User: The target is the HTH marR-type domain-containing protein from the Terrabacteria group, possibly one domain of a longer protein. Both structures and binding outcomes here are computed, not measured.
Target sequence: MVRNAEQVDRAPTADEGESIATLVFHVARDVRVALERQLSSHGITAQQASLARLLRAWERKKKPSPFQIAARLGTDGAGMTRLIDRLEAKGVVVRHVGGGDRRLITIELTDTGMAIAKKASPTFQSVNRQLLEGFTDHEVEHLTDMLHRLLKNARSLGEHD
Starting binder sequence: SRSAKAFGKFLSRAKEIYEELLNGASKEEIADKLMDAYMLYDLYFTEEQLDEASKVINYILSQ

This is the structural model for those sequences.
């Protein structure tokens, strides 16, 4: 009947022998699980919320290209196309052709899409706040710098070997 | 507060990006950098700050 009683559930530390890569994976996975669970209770998928979050800052002026958005959502162009198709069918976004910077397709939030962004915003902020509980502002700044350095190195891995 | 500090840092970064635009960087590069800067800080912003960040971004890209 014992579930996890024999295991000490501690925050990862260097003295546990876990690699930085493993720690990053665990943090990212648990954050994603928490976001999916909390957004799901509001009828919002994490992809809807993430796209709406990115798009709400760009009004009807110059919108990011689908390629720029896909890079930030961690998907490729085909995945982004399928996401845009789904969200347009659900009335979350509208696709525009030739309305701005040459032949590029631009993506605009509908009123429904903006409502999703505003409804999801407290969840993103709450998860981020809880993740950083107990950290000082200096520690957050330092951690952010170190994570950027790790990200730069991680992106270089595809260019070696 | 973390929200006020984060918004100040976003504005400082946006100013640097705007100076790059004035020094000849392409608008495509500027939009990229603004997206990165926004995503770094937006989870700390109040709704008012989110709206203000949007205004800053659109102002820069309109130049």
């Amino acid at each position: 009947m014992v579930r996890n009683a024999e295991q000490v559930d501690r925050a990862p530390t260097a003295d546990e022998g876990e690699s930085i890569a493993t720690l990053v994976f665990h943090v990212a996975r648990d954050v994603r699980v928490a976001l999916e669970r909390q957004l799901s209770s509001h009828g919002i998928t994490a992809q809807q919320a993430s796209l709406a979050r990115l798009l709400r800052a760009w009004e009807r002026k110059k919108k990011p290209s689908p390629f720029q958005i896909a890079a930030r959502l961690g998907t490729d162009g085909a995945g982004m196309t399928r996401l845009i198709d789904r969200l347009e069918a659900k009335g979350v976004v509208v696709r525009h052709v030739g309305g701005g910077d040459r032949r590029l397709i631009t993506i605009e939030l509908t009123d429904t899409g903006m409502a999703i962004a505003k409804k999801a915003s407290p969840t993103f902020q709450s998860v981020n706040r809880q993740l950083l509980e107990g950290f000082t502002d200096h520690e957050v700044e330092h951690l952010t710098d170190m994570l950027h350095r790790l990200l730069k190195n991680a992106r270089s891995l595809g260019e070696h070997d | 507060s973390r929200s006020a500090k984060a918004f100040g840092k976003f504005l400082s970064r946006a100013k640097e990006i705007y100076e790059e635009l004035l020094n000849g960087a392409s608008k495509e590069e500027i939009a990229d950098k603004l997206m990165d800067a926004y995503m770094l800080y937006d989870l700390y912003f109040t709704e008012e700050q989110l709206d203000e960040a949007s205004k800053v971004i659109n102002y820069i890209l309109s130049q």
What happens with the mutant L40Y + Y44F? Both positions are in the binder's helix 2.

Expert: L40Y + Y44F shows no real change in predicted binding, so the starting design remains the best design so far. Leu40 packs against the target's His148, and Tyr40 reaches Leu151 as well. At position 44, Tyr packs on the target's Leu132; Phe keeps that contact and adds Val140. Both replacements preserve an aromatic or greasy surface, which probably explains why so little shifts.

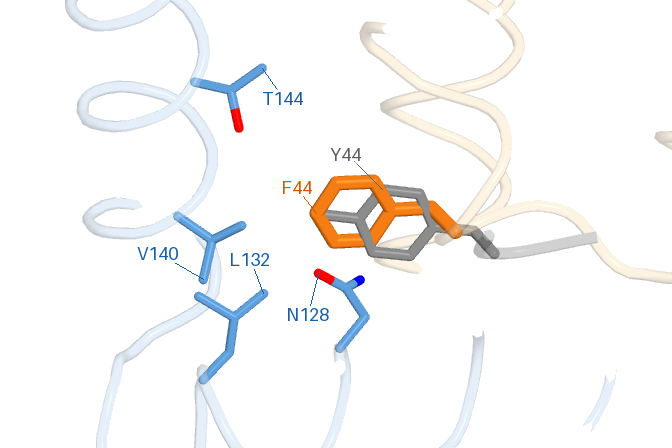
Y44F in close-up, with the old side chain gray, the new one orange and the target's Asn128, Leu132, Val140 and Thr144 blue. In every panel, a dashed line is a polar contact in that particular model; the text goes by what most predictions agree on, which may be fewer bonds.

User: Next is Y38M, also in helix 2. Tyr38 sits against the target's Ala57. What does methionine do there?

Expert: By the score, Y38M is level with the best design so far, which is kept. Met38 only grazes Ala57, and the salt bridge between the binder's Lys9 and the target's Glu141 disappears. In partial exchange, the binder's Ala31 now packs on the target's Trp58. Ala57 is small, so it likely offers either uncharged side chain little to hold.

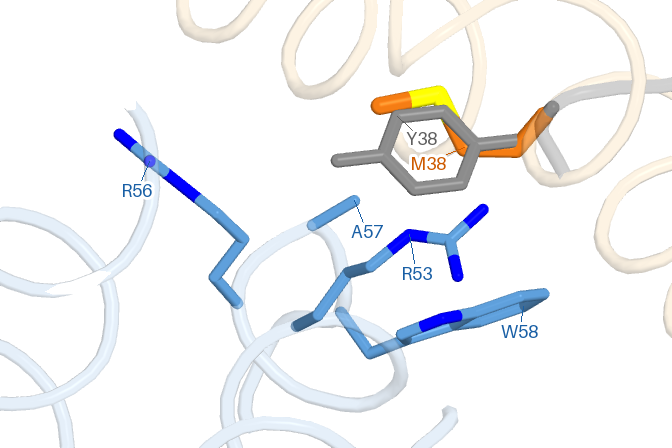
Y38M in close-up, beside the target's Arg53, Arg56, Ala57 and Trp58.

User: Now the pair L40F + L61Y. Position 61 is in helix 3, where Leu packs on the target's Trp58 and Lys62.

Expert: Predicted binding is stronger with L40F + L61Y, and both replacements are carried forward. Phe40 touches the target's His148 and Leu151, while Tyr61 keeps Trp58 and Lys62. Elsewhere, the binder's Asp32 and Asp36 now pack on the target's Arg72. Tyr40 reached the same two residues earlier without a gain, so contacts at 40 don't settle the matter. A larger, aromatic side chain beside Trp58 may help, but the pair doesn't show which replacement matters.

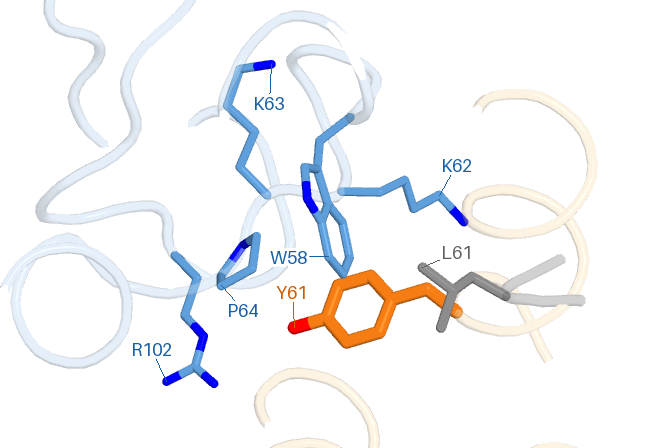
L61Y in close-up, with the target's Trp58, Lys62, Lys63, Pro64 and Arg102.

User: With Phe40 and Tyr61 in place, consider F45L. Phe45 is in the loop after helix 2, and its backbone hydrogen-bonds to the target's Gln125.

Expert: F45L leaves predicted binding about where it was, so Phe45 stays. The backbone hydrogen bond to Gln125 is no longer steady, and Phe40 loses Leu151. Against that, the binder's Leu43 packs on Gln125 and its Tyr44 hydrogen-bonds to the target's Asn128. These gains and losses may roughly cancel.

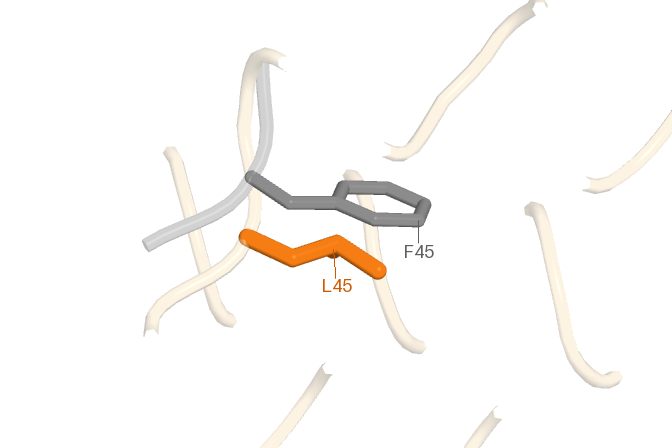
F45L in close-up, where no target residue lies close enough to the side chain to be drawn.

User: What about K27M + Y38R, both in helix 2? Lys27 has no steady target contact, and Tyr38 now packs on the target's Leu54 and Ala57.

Expert: The mutant K27M + Y38R is superior by the score and becomes the best design so far. Met27 only brushes the target's Arg60. Arg38 still packs on Ala57 and forms a salt bridge with the target's Glu59, although it also sits near Arg56, a like charge. The attraction between Arg38 and Glu59 plausibly outweighs that repulsion. Still, the two replacements arrive together, so neither can claim the gain yet.

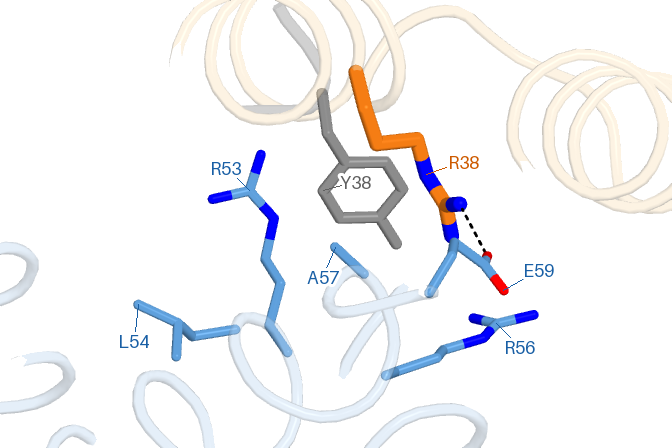
Y38R in close-up, with the target's Arg53, Leu54, Arg56, Ala57 and Glu59.

User: Then M39R + L43Q, still in helix 2. What do the original residues do?

Expert: M39R + L43Q is predicted to impair binding severely, and the model no longer settles on a trustworthy placement for the binder. The best design so far is unchanged. In it, Met39 packs on the target's Arg53, Leu54 and Ala57, and Leu43 on Arg53, Phe124, Gln125 and Asn128. The mutant puts a positive charge where Met39 met Arg53, and a polar side chain where Leu43 met Phe124. Either could be costly; the pair can't say which is worse.

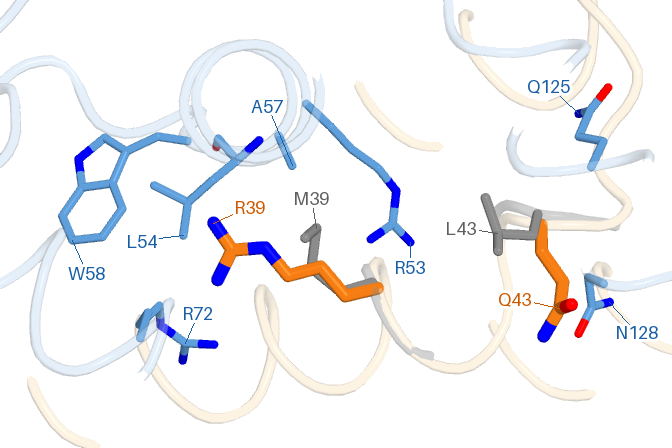
M39R + L43Q laid onto the earlier design's pose, with the target's Arg53, Leu54, Ala57, Trp58, Arg72, Gln125 and Asn128.

User: Consider R2K + Y61L. Arg2, in helix 1, forms a salt bridge with the target's Asp137 and hydrogen-bonds to the backbone of Phe135. Tyr61 now packs on Glu59 and Arg60.

Expert: Predicted binding is weaker with R2K + Y61L, so Arg2 and Tyr61 remain. Lys2 barely reaches Asp137, whereas Leu61 still packs on both Glu59 and Arg60. Lysine keeps the positive charge, so charge alone doesn't account for the lost contacts at position 2. The binder's Tyr44 also loses Leu132, and the backbone of Phe45 loses Gln125. Blame can't be divided between the replacements.

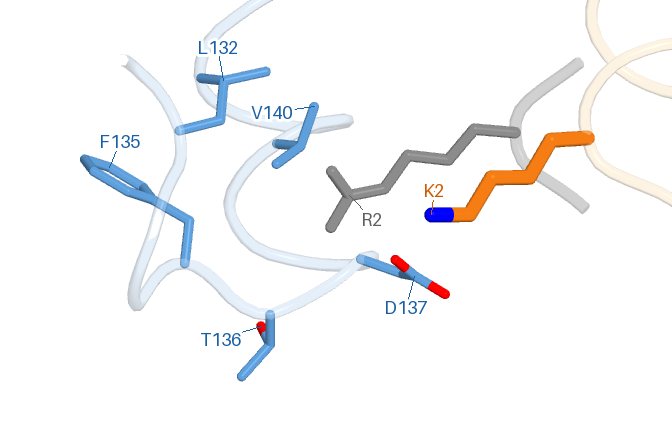
R2K in close-up, with the target's Leu132, Phe135, Thr136, Asp137 and Val140.

User: How does R38D + I57F fare? Ile57, in helix 3, packs on the target's Glu59.

Expert: R38D + I57F is far inferior by the score, with no reliable placement predicted, and is not carried forward. Arg38 had paired with Glu59; Asp38 would bring a negative charge towards that same negative residue, a likely source of trouble. The effect of Phe57 can't be separated from it.

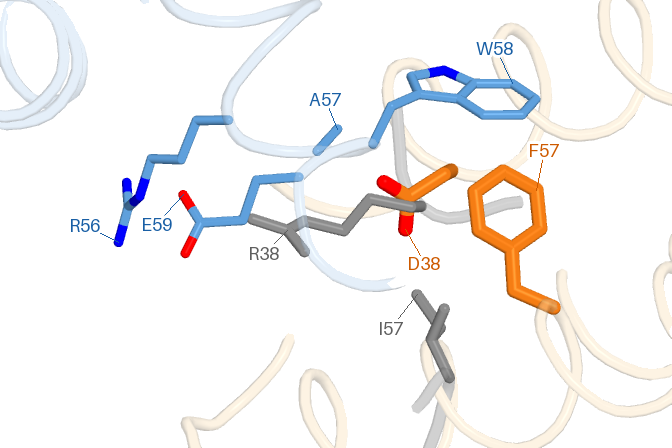
R38D + I57F in close-up, with the target's Arg56, Ala57, Trp58 and Glu59.

User: Try F45L again, now that Met27 and Arg38 are present.

Expert: This time F45L is predicted to improve binding, and Leu45 joins the best design so far. Its backbone keeps the hydrogen bond to Gln125, the backbone of Asp42 adds another, and Tyr44 hydrogen-bonds to Asn128. Several outer contacts vanish, including Arg2 with the backbone of Phe135 and Phe40 with His148. The contacts don't fully explain the gain: the Tyr44 bond also appeared in the earlier, neutral test. What differs is the surrounding design.

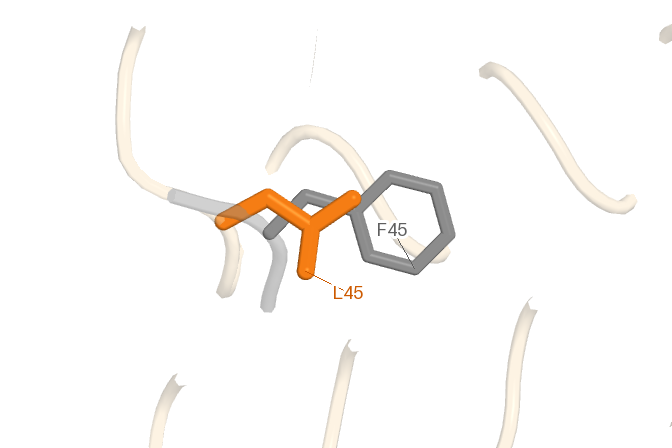
F45L in close-up in the later design, again with no target residue near enough to be drawn.

User: And L50V + N58Q, both in helix 3? Leu50 lies at the edge of the target's Arg56, and Asn58 at the edge of Glu59.

Expert: There is no meaningful difference in predicted binding for L50V + N58Q, and the best design so far stands. Val50 touches Arg56 as lightly as Leu50 did. Gln58 gains a hydrogen bond to Glu59, but the binder's Asp42 loses its salt bridge with the target's Arg53. A new polar contact offset by a lost charged one would fit this result.

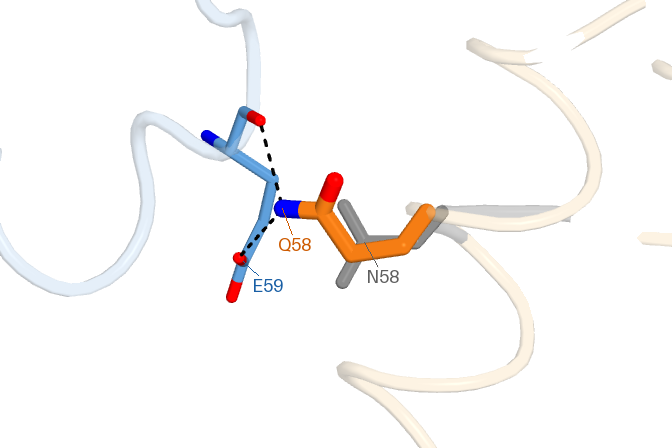
N58Q in close-up, beside the target's Glu59.

User: Does Y44H + Y61W keep the interface intact? Tyr44 hydrogen-bonds to Asn128, and Tyr61 packs on Glu59 and Arg60.

Expert: No, Y44H + Y61W makes predicted binding much weaker, and the binder's placement becomes uncertain. Tyr44 and Tyr61 are retained. Trp61 is still aromatic, so aromaticity alone doesn't secure the interface. With no dependable pose, the contacts can't show whether His44, Trp61 or both are responsible.

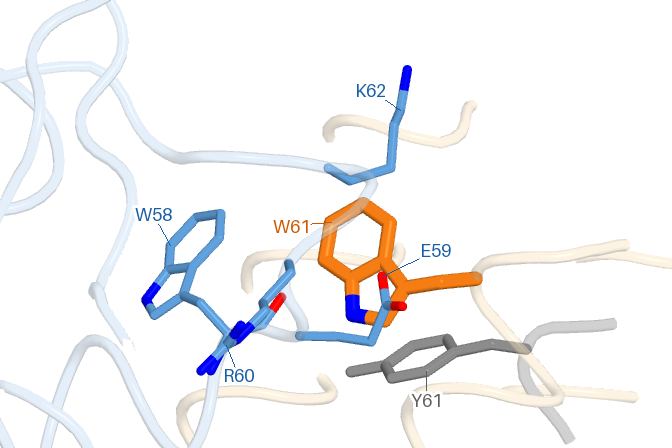
Y61W in close-up, with the target's Trp58, Glu59, Arg60 and Lys62.

User: Next, D32W + Y61D. Asp32, in helix 2, forms a salt bridge with the target's Arg72.

Expert: D32W + Y61D is predicted to impair binding by a wide margin, so the best design so far is unaltered. Trp32 packs on Trp58, Gln68 and Arg72, but gives up the salt bridge. Asp61 gains one with Arg60 while losing its packing on Glu59. More packing at 32 evidently doesn't rescue the pair; losing the negative charge opposite Arg72 may be part of the cost.

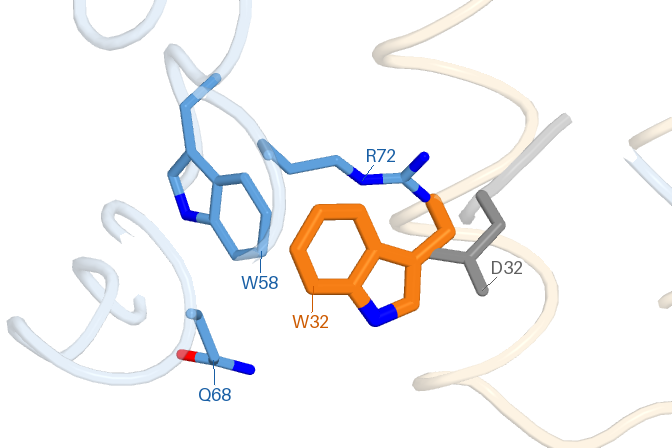
D32W in close-up, with the target's Trp58, Gln68 and Arg72.

User: What of E28R + L50K? Glu28, in helix 2, forms a salt bridge with the target's Arg60.

Expert: E28R + L50K comes out about even by the score and is not adopted. Arg28 has no steady target contact, as expected once the charge opposite Arg60 is reversed. Lys50 hydrogen-bonds to the target's Ser121 but sits near Arg56, a like charge. The new bond may compensate for the lost salt bridge.

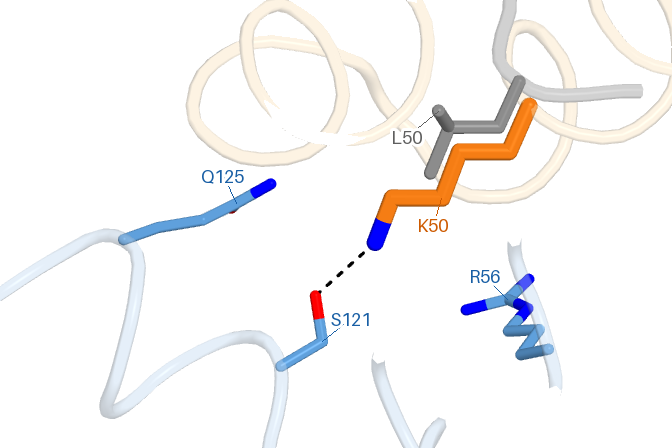
L50K in close-up, with the target's Arg56, Ser121 and Gln125.

User: Suppose Glu28 becomes tyrosine instead, in E28Y + Y61L?

Expert: Predicted binding is far weaker for E28Y + Y61L, and Glu28 and Tyr61 stay. Tyr28 makes no steady contact, though the binder's Asp32 picks up a salt bridge with Arg60. Leu61 still packs on Glu59 and Arg60. The listed contacts don't explain so large a drop.

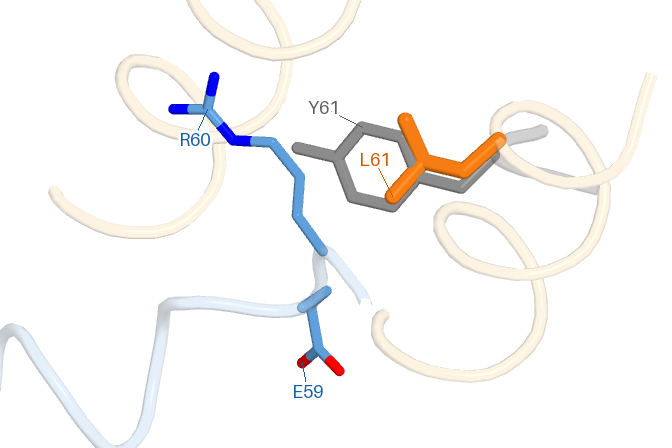
Y61L in close-up, with the target's Glu59 and Arg60.

User: How about R38L + L43F, two nonpolar side chains in helix 2?

Expert: R38L + L43F is far inferior by the score, and the binder's predicted position shifts. The best design so far keeps Arg38 and Leu43. Leu38 only skims Leu54 and Ala57 and cannot replace the salt bridge with Glu59. Phe43 retains Phe124 and Asn128 but swaps Arg53 for the target's Leu35. The lost charge at 38 is a plausible contributor, not an isolated cause.

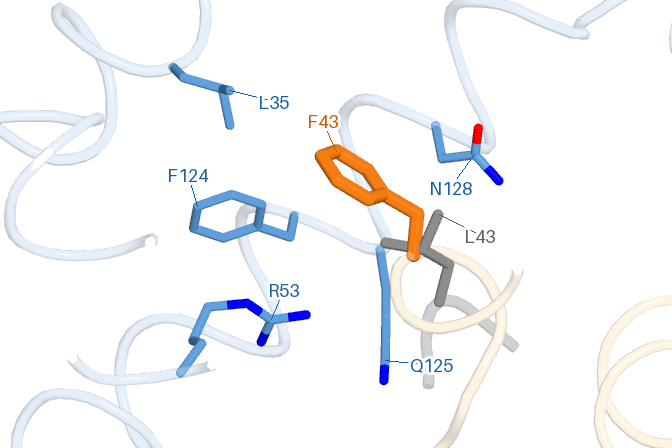
L43F in close-up, with the target's Leu35, Arg53, Phe124, Gln125 and Asn128.

User: And L43F + Y44L, with Arg38 left alone?

Expert: L43F + Y44L also weakens predicted binding greatly, so neither replacement is kept. Phe43 holds the same three residues as Leu43: Arg53, Phe124 and Asn128. Leu44 barely meets Asn128 and, lacking a polar group, cannot keep Tyr44's side-chain hydrogen bond. That loss may contribute, but Phe43's share remains unknown.

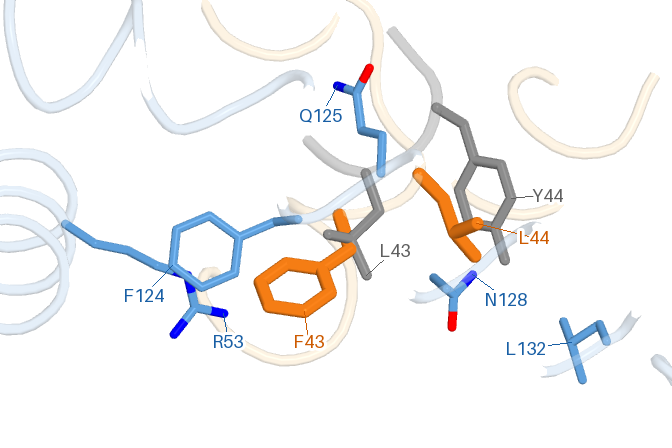
L43F + Y44L in close-up, with the target's Arg53, Phe124, Gln125, Asn128 and Leu132.

User: What does R38Y do by itself, returning position 38 to its original residue?

Expert: R38Y alone is predicted to impair binding drastically, and Arg38 stays. Tyr38 packs on Leu54 and Ala57 but loses the salt bridge with Glu59, and the binder's placement shifts. Here a single replacement isolates the effect: in this design, Arg38 itself matters. Its charge opposite Glu59 is the likeliest reason.

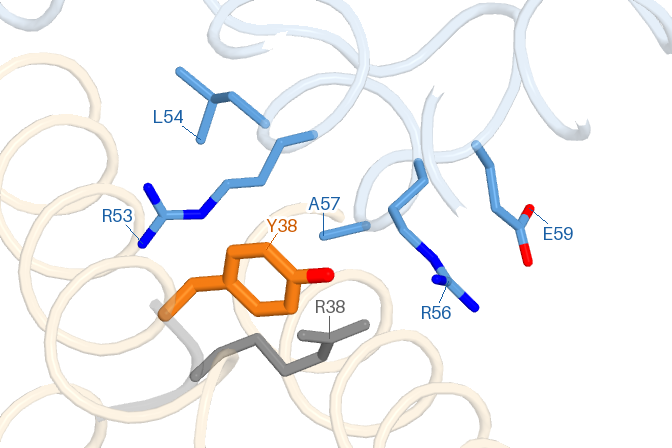
R38Y in close-up, with the target's Arg53, Leu54, Arg56, Ala57 and Glu59.

User: Which design is best overall, and what does this target want from a binder?

Expert: The best overall carries K27M, Y38R, L40F, F45L and L61Y, and its predicted binding is far stronger than the starting design's.
Final binder sequence: SRSAKAFGKFLSRAKEIYEELLNGASMEEIADKLMDARMFYDLYLTEEQLDEASKVINYIYSQ

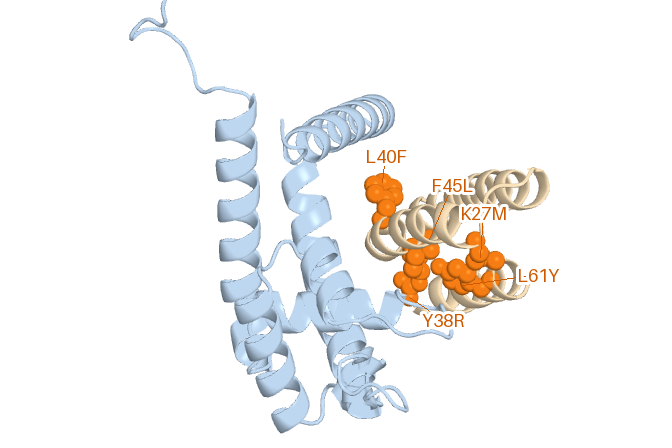
The whole final complex, with the target pale blue, the binder pale orange and the side chains that differ from the start as orange spheres.

The predictions favor a helix 2 that matches the target's charges and fills its nonpolar patches. Position 38 is the clearest case: it wants a positive Arg facing Glu59, and in the final design Tyr is a poor substitute. Asp and Leu also fail there, though only in pairs. Asp32 and Asp36 face Arg72, and Asp42 faces Arg53; keeping these negative charges is sensible, although only Asp32 was replaced, and in a pair.

Positions 39 and 43 seem to suit Met and Leu, against Leu54 and Phe124. Avoid putting Arg and Gln there together, and be wary of Phe43, which fares badly in both its pairs. Tyr44 looks useful once it bonds to Asn128; Phe was tolerated only before that bond formed. Leu45 helps in the later design, but not the earlier one.

In helix 3, Tyr61 beside Glu59 and Arg60 is favored: every pair that removes it ranks lower, though never in isolation. Position 50 looks forgiving, as does 58 with Gln. The broad caution is that added bulk or extra contacts don't make up for a misplaced charge.